# Editing a minibinder against a YjjG-family nucleotidase

The target surface covered by this binder runs across several helices, their adjoining loops and a pair of strands, mixing nonpolar side chains with exposed backbone groups. It belongs to a noncanonical pyrimidine nucleotidase of the YjjG family from an Oscillospiraceae bacterium. The 74-residue minibinder meets it with two helices joined by a loop. All structures and binding outcomes here are computed, and none comes from an assay.

Target sequence: MVLLKRYEFLLFDADGTLLDFDRCEEKALRDTLRHYKIPADAKTVHLYHQINAALWEQFNRGEIDRPYLLHRRFEQLCEQLGRQDDPAQMNHYYMQQLSCHADLLEDAAEVCNVLFKKYKLYIITNGASLTQHGRFSVCPLTPLFQNLFISEDMGVQKPQKAYFDAVATAIPGFAPDRALVIGDSLSSDILGANQAGLDCCWYNPQAAEKPASISCTYEIRRLRQLLEILR

Starting binder sequence: MEEEIEIIKQQMAFLLEMMEWAEYNMEKAENDPSLSGGEKERMRDRYSKGIKRHGREYKKRLKELERLEKEARS

Computed backbone of the complex, before any changes:
Amino acid sequence: MVLLKRYEFLLFDADGTLLDFDRCEEKALRDTLRHYKIPADAKTVHLYHQINAALWEQFNRGEIDRPYLLHRRFEQLCEQLGRQDDPAQMNHYYMQQLSCHADLLEDAAEVCNVLFKKYKLYIITNGASLTQHGRFSVCPLTPLFQNLFISEDMGVQKPQKAYFDAVATAIPGFAPDRALVIGDSLSSDILGANQAGLDCCWYNPQAAEKPASISCTYEIRRLRQLLEILR
Amino acid sequence: MEEEIEIIKQQMAFLLEMMEWAEYNMEKAENDPSLSGGEKERMRDRYSKGIKRHGREYKKRLKELERLEKEARS
């Protein structure tokens, strides 16, 4: 049993931690393909994922910006399928469908249903306002949380310290030494917690390695392990 | 007891906000000329399910809040 600090505030990342973003994306993609009368078969879905992954690699290298990426992925898909559909309209429809999907990751509901009785739960997320509000308007976890902090609404994002400072200001009675950030992303959640001086729990179901320059207070493989840490 | 009351009040406020967002998104879908009638119906069903769930949870919290406030007065 690990001796823990007494926490009060739990700041949960959404996608990749509580929400199954891959499944939500898959559903939104299939909705989009059906809307445009494109067969939503495995070959087409795979083609999209190849295109999207390659563009995100370019984005991560600083070669393209996000508006270009979001337009280009559907532009490339249409080019390879021999279609003349408008990529901007396809992306708009895709984002609209994504805003309807809030599929949960394993254990998310169980863990949050236990924790909300003892802790104040908040969502911290990088994302578009309309999309994330839509998702939490249909999400079964919403009744367990006290607020949702979306980067677009705040004008700052993880891992920026300013994002976490804005969250701290918005939470009544916030005490940094009683807060825990919980997330799967080293480059946003964990690094952001480090820069803000907050304890953090890295959700690492794939057992990925962590650079020495990033530190975490706790590391878990399954969300249920939070119940052992936060007794 | 006062901490429990504060937690419940914050949860209730968040539930109301999310129900308002669901109604907003449902109205946007209804008014979107690019959506088919079937697509509008599917989106309406999803948002209305969210409103119903959050409404039930809001009512549960209201009953619990009333109980705790009554105990705090005694």
């Amino acid at each position: 049993m690990v001796l823990l600090k007494r926490y009060e505030f739990l700041l949960f990342d959404a996608d990749g931690t509580l929400l199954d973003f891959d499944r939500c994306e898959e559903k939104a993609l299939r909705d989009t393909l059906r809307h445009y009368k494109i067969p939503a078969d495995a070959k087409t879905v795979h083609l999209y994922h190849q295109i999207n992954a390659a563009l995100w690699e370019q984005f991560n290298r600083g070669e393209i910006d996000r508006p270009y990426l979001l337009h280009r992925r559907f532009e490339q898909l249409c080019e390879q399928l021999g279609r003349q559909d408008d990529p901007a309209q396809m992306n708009h429809y895709y984002m609209q469908q994504l805003s309807c999907h809030a599929d949960l990751l394993e254990d998310a509901a169980e863990v949050c249903n236990v924790l909300f009785k003892k802790y104040k739960l908040y969502i911290i997320t990088n994302g578009a306002s309309l999309t994330q509000h839509g998702r939490f308007s249909v999400c079964p976890l919403t009744p367990l949380f006290q607020n949702l902090f979306i980067s677009e609404d705040m004008g700052v994002q993880k891992p920026q310290k300013a994002y976490f400072d804005a969250v701290a200001t918005a939470i009544p009675g916030f005490a940094p030494d009683r807060a825990l950030v919980i997330g799967d992303s080293l480059s946003s959640d964990i690094l952001g917690a480090n820069q803000a001086g907050l304890d953090c729990c890295w959700y690492n179901p794939q057992a990925a390695e962590k650079p020495a320059s990033i530190s975490c207070t706790y590391e878990i493989r399954r969300l249920r392990q939070l119940l052992e840490i936060l007794r | 007891m006062e901490e429990e009351i504060e937690i419940i009040k914050q949860q209730m406020a968040f539930l109301l906000e999310m129900m308002e967002w669901a109604e907003y998104n449902m109205e946007k879908a209804e008014n979107d000329p690019s959506l088919s009638g079937g697509e509008k119906e599917r989106m309406r069903d999803r948002y209305s399910k969210g409103i119903k769930r959050h409404g039930r949870e809001y009512k549960k919290r209201l009953k619990e809040l009333e109980r705790l406030e009554k105990e705090a007065r005694s």

Each design is made from, and compared with, the working design, meaning the best so far.

## The binder's loop and the surface around target Pro143

With L35I and R61M made together, the binder ends up with far worse predicted binding. Binder Ile35 rests on target Tyr93 as the leucine does, but Met61 in helix 2 only grazes target Pro143, whose backbone accepts a hydrogen bond from Arg61. Losing the arginine may be costly, although the effects of the two edits cannot be separated here.

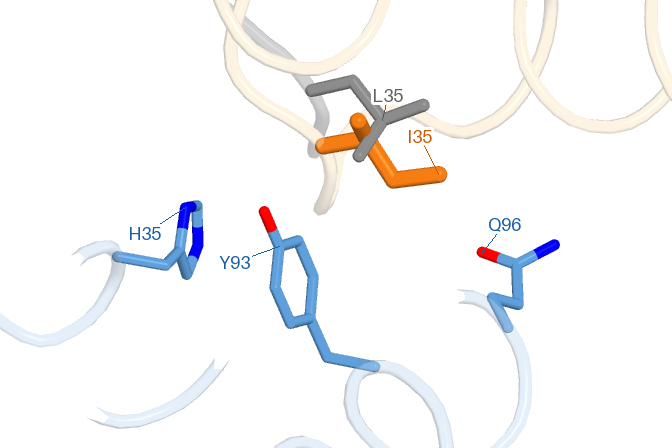
L35I beside target His35, Tyr93 and Gln96, with the old side chain in gray, the new one in orange and target residues in blue. Throughout, dashed lines are the polar contacts of just the one model drawn; the text counts only contacts that most of the models share.

With L15F in helix 1, the binder is predicted to grip the target far worse. Either side chain lies against target Pro143, and new hydrogen bonds form elsewhere. However, binder Met18 and His54 lose their contacts with target Ser137, and binder Tyr47 loses its hydrogen bond to target Ser99. The bulkier ring may shift how the helices sit.

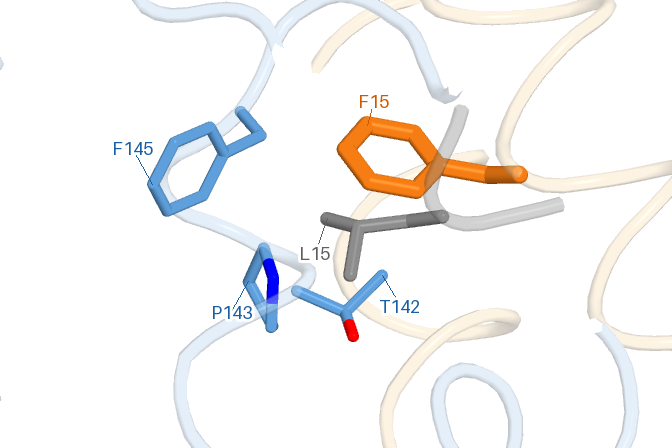
L15F with target Thr142, Pro143 and Phe145.

Relative to the working design, K28I plus L35V makes the modelled interaction weaker. Binder Ile28 in helix 1 meets target Leu130 more fully than lysine does, and Val35 keeps the loop's contact with target Tyr93. Although the loop gains hydrogen bonds, binder Glu39 loses those to target His35 and Tyr93 and sits near the like-charged target Asp31, which may outweigh the gains.

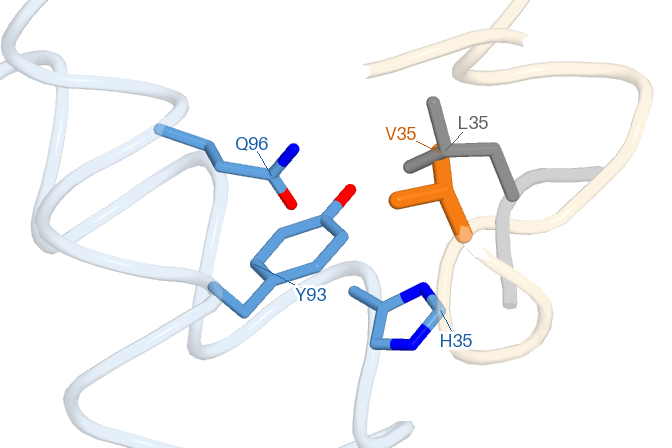
L35V with target His35, Tyr93 and Gln96.

Once F14R and A22Q are introduced into helix 1, the predicted interaction weakens sharply. Binder Phe14 normally lies against target Thr142, Phe145, Gln146, Asn147 and Leu148, while Ala22 only brushes target Ser137. The variant cannot be placed reliably, so its contacts are unknown. A charge in place of the ring is a plausible cause, but the larger Gln22 could also interfere.

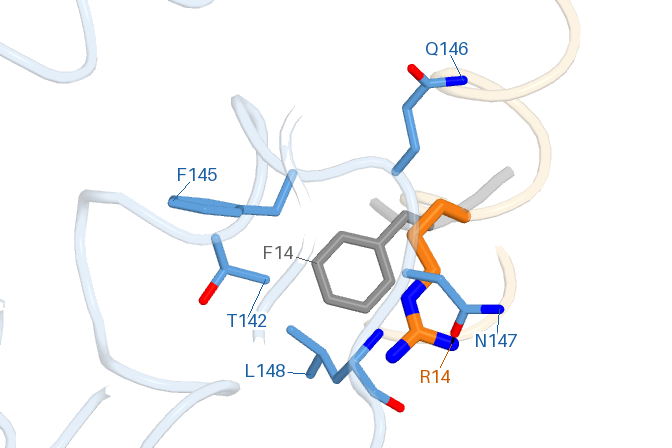
F14R with target Thr142, Phe145, Gln146, Asn147 and Leu148.

Modelling estimates that R61A greatly diminishes binding. Binder Ala61 has no lasting contact to replace the arginine's hydrogen bond to the target Pro143 backbone. Helix 1 gains contacts at target Ala170 and Pro172, but binder Tyr47 and His54 lose their hydrogen bonds to target Ser99 and Ser137. This single edit suggests that Arg61 helps seat helix 2 in the starting binder.

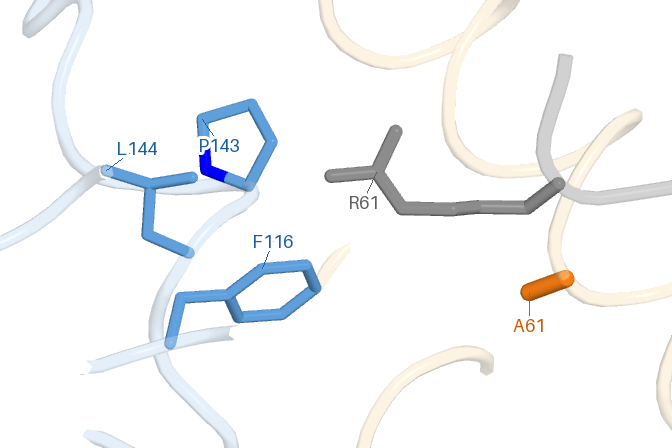
R61A with target Phe116, Pro143 and Leu144.

## Along the face of helix 2

The variant carrying E3Q and M43Y is expected to bind the target worse. Binder Gln3 removes a negative charge from beside target Glu8. Binder Tyr43 keeps the methionine's contact with target Cys100 but trades packing against Gln96 for a hydrogen bond to Gln97, and binder Tyr47 loses its bond to target Ser99. The rigid ring may fit less well, though it is not tested alone. The starting binder remains the working design.

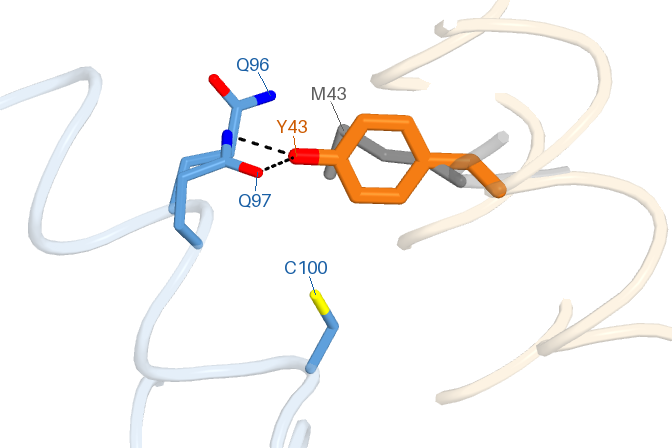
M43Y with target Gln96, Gln97 and Cys100.

As for E57M, the binder ends up binding better in the prediction. Binder Met57 keeps the glutamate's contact with target Pro143 and also reaches Phe116, a nonpolar patch that probably suits a thioether better than a carboxylate. Helix 1 gains contacts at target Ala170 and Pro172. The hydrogen bonds from binder Tyr47 to target Ser99 and from binder Arg61 to target Pro143 disappear, so their loss alone is unlikely to explain the earlier setbacks. E57M joins the working design.

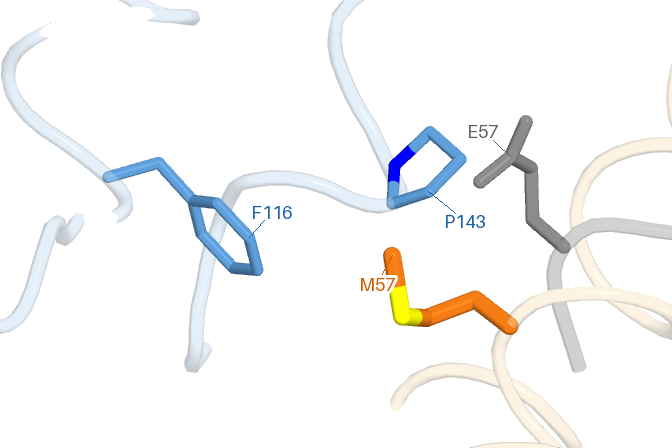
E57M with target Phe116 and Pro143.

## Along the face of helix 1

With Q11H, the binder's computed grip stays about the same. Like the glutamine, binder His11 hydrogen-bonds to the backbone of target Pro143 and Phe145. It adds a bond to target Gln146 but gives up packing against Phe145, while binder Met18 loses contact with target Ser137 and Leu148. Gains and losses appear to cancel, and Gln11 stays.

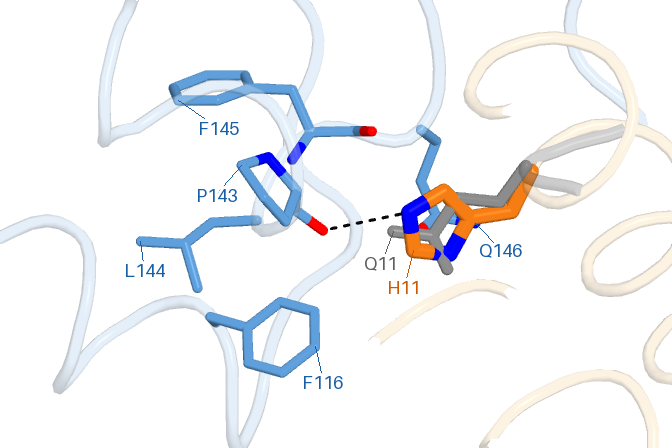
Q11H with target Pro143, Phe145 and Gln146.

Relative to the working design, L15Y plus A29L makes the predicted interaction much weaker. Binder Leu15 now only skims target Thr142 and Pro143, whereas Tyr15 presses against Pro143 and hydrogen-bonds to its backbone. Binder Gln11 loses its own bond there, and Met18 parts from target Ser137 and Leu148. Binder Leu29 makes no stable contact, where alanine grazes target Gln96. Together with L15F, this suggests that a ring crowds position 15, although A29L may contribute.

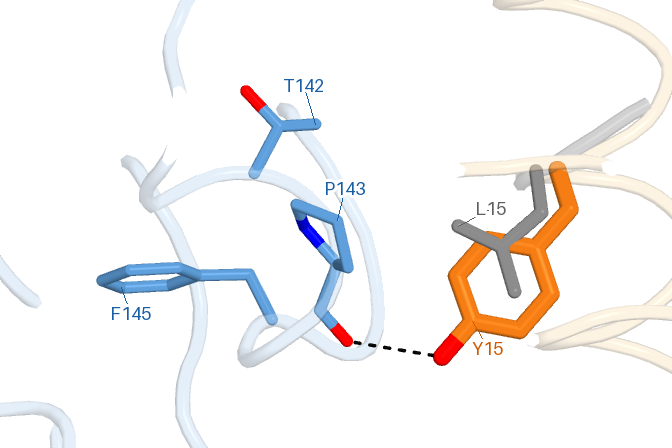
L15Y with target Thr142, Pro143 and Phe145.

Once E3Q and I7V are introduced, the modelled interaction persists essentially unaltered. Binder Val7 reaches target Lys120 and Pro172 just as isoleucine does, and position 3 stays at the fringe of the interface with or without its charge. The extra carbon of isoleucine seems dispensable, and neither edit is carried forward.

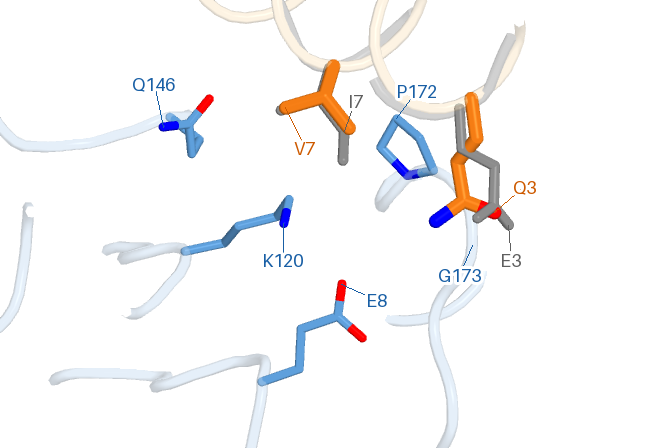
I7V and E3Q with target Glu8, Lys120, Pro172 and Gly173.

## The target helices bearing Gln96 and Ser137

Modelling estimates that M43Q diminishes binding. Binder Met43 lies against target Gln96, whereas Gln43 sits against Cys100 instead. Binder Glu39 also loses its hydrogen bond to target His35, and a new salt bridge from binder Glu4 to target Lys120 evidently does not compensate. As with the tyrosine tried earlier, a more polar side chain may be a poor substitute for flexible, nonpolar methionine.

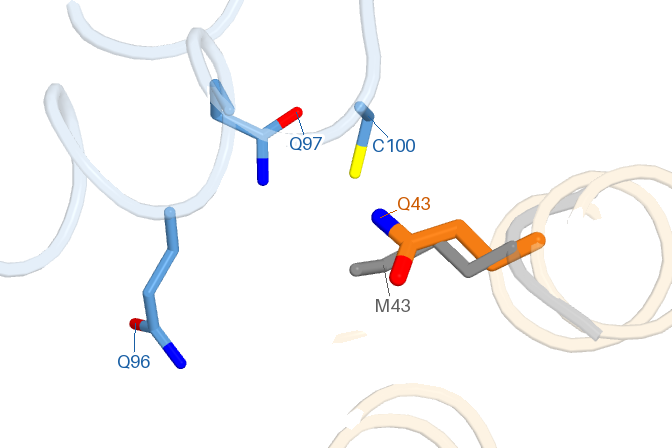
M43Q with target Gln96, Gln97 and Cys100.

The variant combining N25F and H54N is expected to bind the target better. In helix 1, Phe25 covers target Leu130 and Gly134, where asparagine makes only glancing contact. Glycine has no side chain and plausibly leaves room for the ring. In helix 2, Asn54 gives up the histidine's hydrogen bond to the target Ser137 backbone and its packing against Ser137 and Thr142. The new nonpolar contact may outweigh those losses, but neither edit is tested alone. Both join the working design.

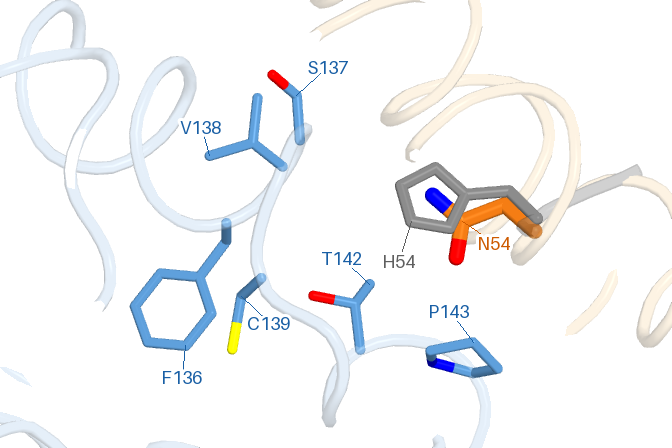
H54N with target Ser137, Thr142, Pro143 and their neighbours.

## Around the rim of the interface

As for Q11H paired with K60I, predicted binding ends up about as good as before. Binder His11 again keeps the backbone hydrogen bonds to target Pro143 and Phe145, exchanging packing against Phe145 for a bond to Gln146. Neither lysine nor isoleucine at binder position 60 engages the target consistently, so that edit probably matters little. The working design is unchanged.

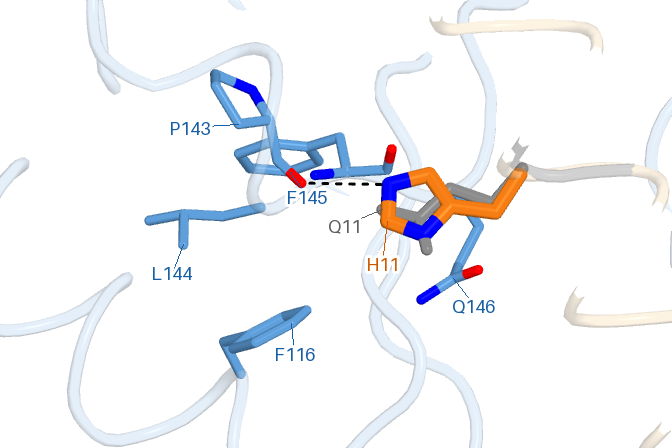
Q11H with target Phe116, Pro143, Leu144, Phe145 and Gln146.

With R42F in helix 2, the binder is predicted to grip about the same. Binder Arg42 forms a salt bridge with target Asp31 in the starting complex but has no persistent partner in the working design. Phe42 adds contact with target His101, and the contacts do not explain why this brings no gain. Arg42 stays.

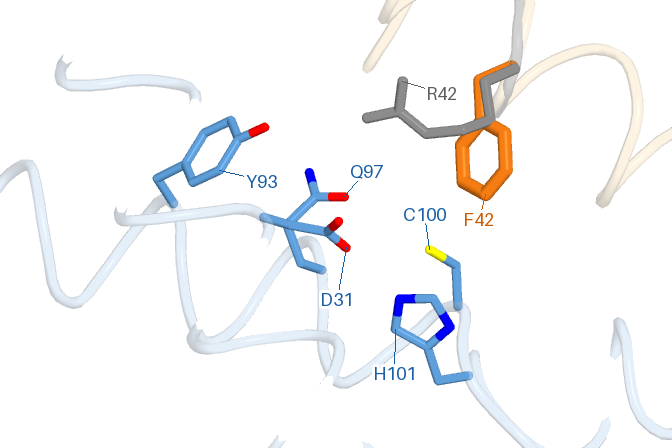
R42F with target Asp31, Tyr93, Gln97, Cys100 and His101.

Relative to the working design, E3Q alone makes the computed interaction neither stronger nor weaker. Binder Gln3, near the start of helix 1, settles against target Gly173, which glutamate only brushes. Glu3 is no longer close to target Glu8 in this design, so there is probably little repulsion to relieve. The edit is not kept.

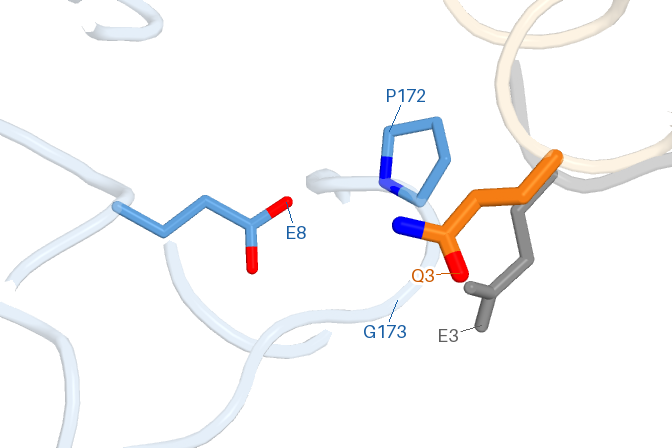
E3Q with target Glu8, Pro172 and Gly173.

## The whole interface

The best design overall carries N25F, H54N and E57M. It is predicted to bind far better than the starting binder, and its interface is modelled with confidence.

Final binder sequence: MEEEIEIIKQQMAFLLEMMEWAEYFMEKAENDPSLSGGEKERMRDRYSKGIKRNGRMYKKRLKELERLEKEARS

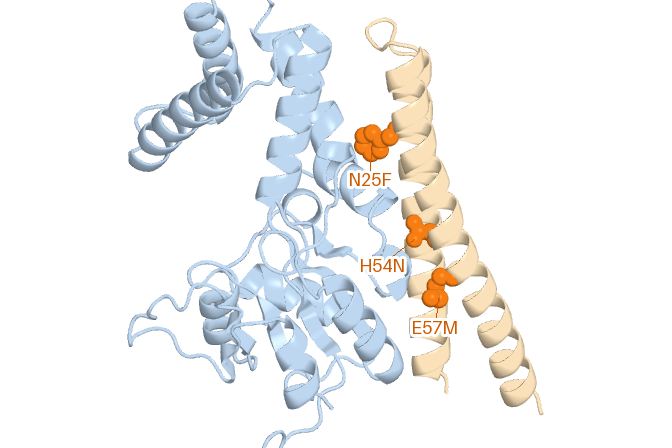
The final complex, with the target in pale blue, the binder in pale orange and the side chains that differ from the start as orange spheres.

The predictions favor a nonpolar stripe along binder helix 1: Phe14 and Met18 against target Thr142 and Leu148, followed by Trp21 and Phe25 around target Leu130, with Phe25 supported only in combination with Asn54. Beside this stripe, binder Gln10 and Gln11 hydrogen-bond to the target backbone, and histidine serves about equally at position 11. On helix 2, the predictions favor methionine at position 57 against target Phe116 and Pro143, and at position 43 against target Gln96. Binder Tyr47 and Arg53 engage target Val138, while binder Leu35 and Glu39 meet target Tyr93.

Binder positions 3, 7, 42 and 60 tolerate the edits tried without benefiting. The predictions disfavor an aromatic ring at position 15, a more polar residue at 43 and removal of Arg61. On the weaker evidence of paired edits, they also argue against a charge at position 14 and a β-branched side chain at 35.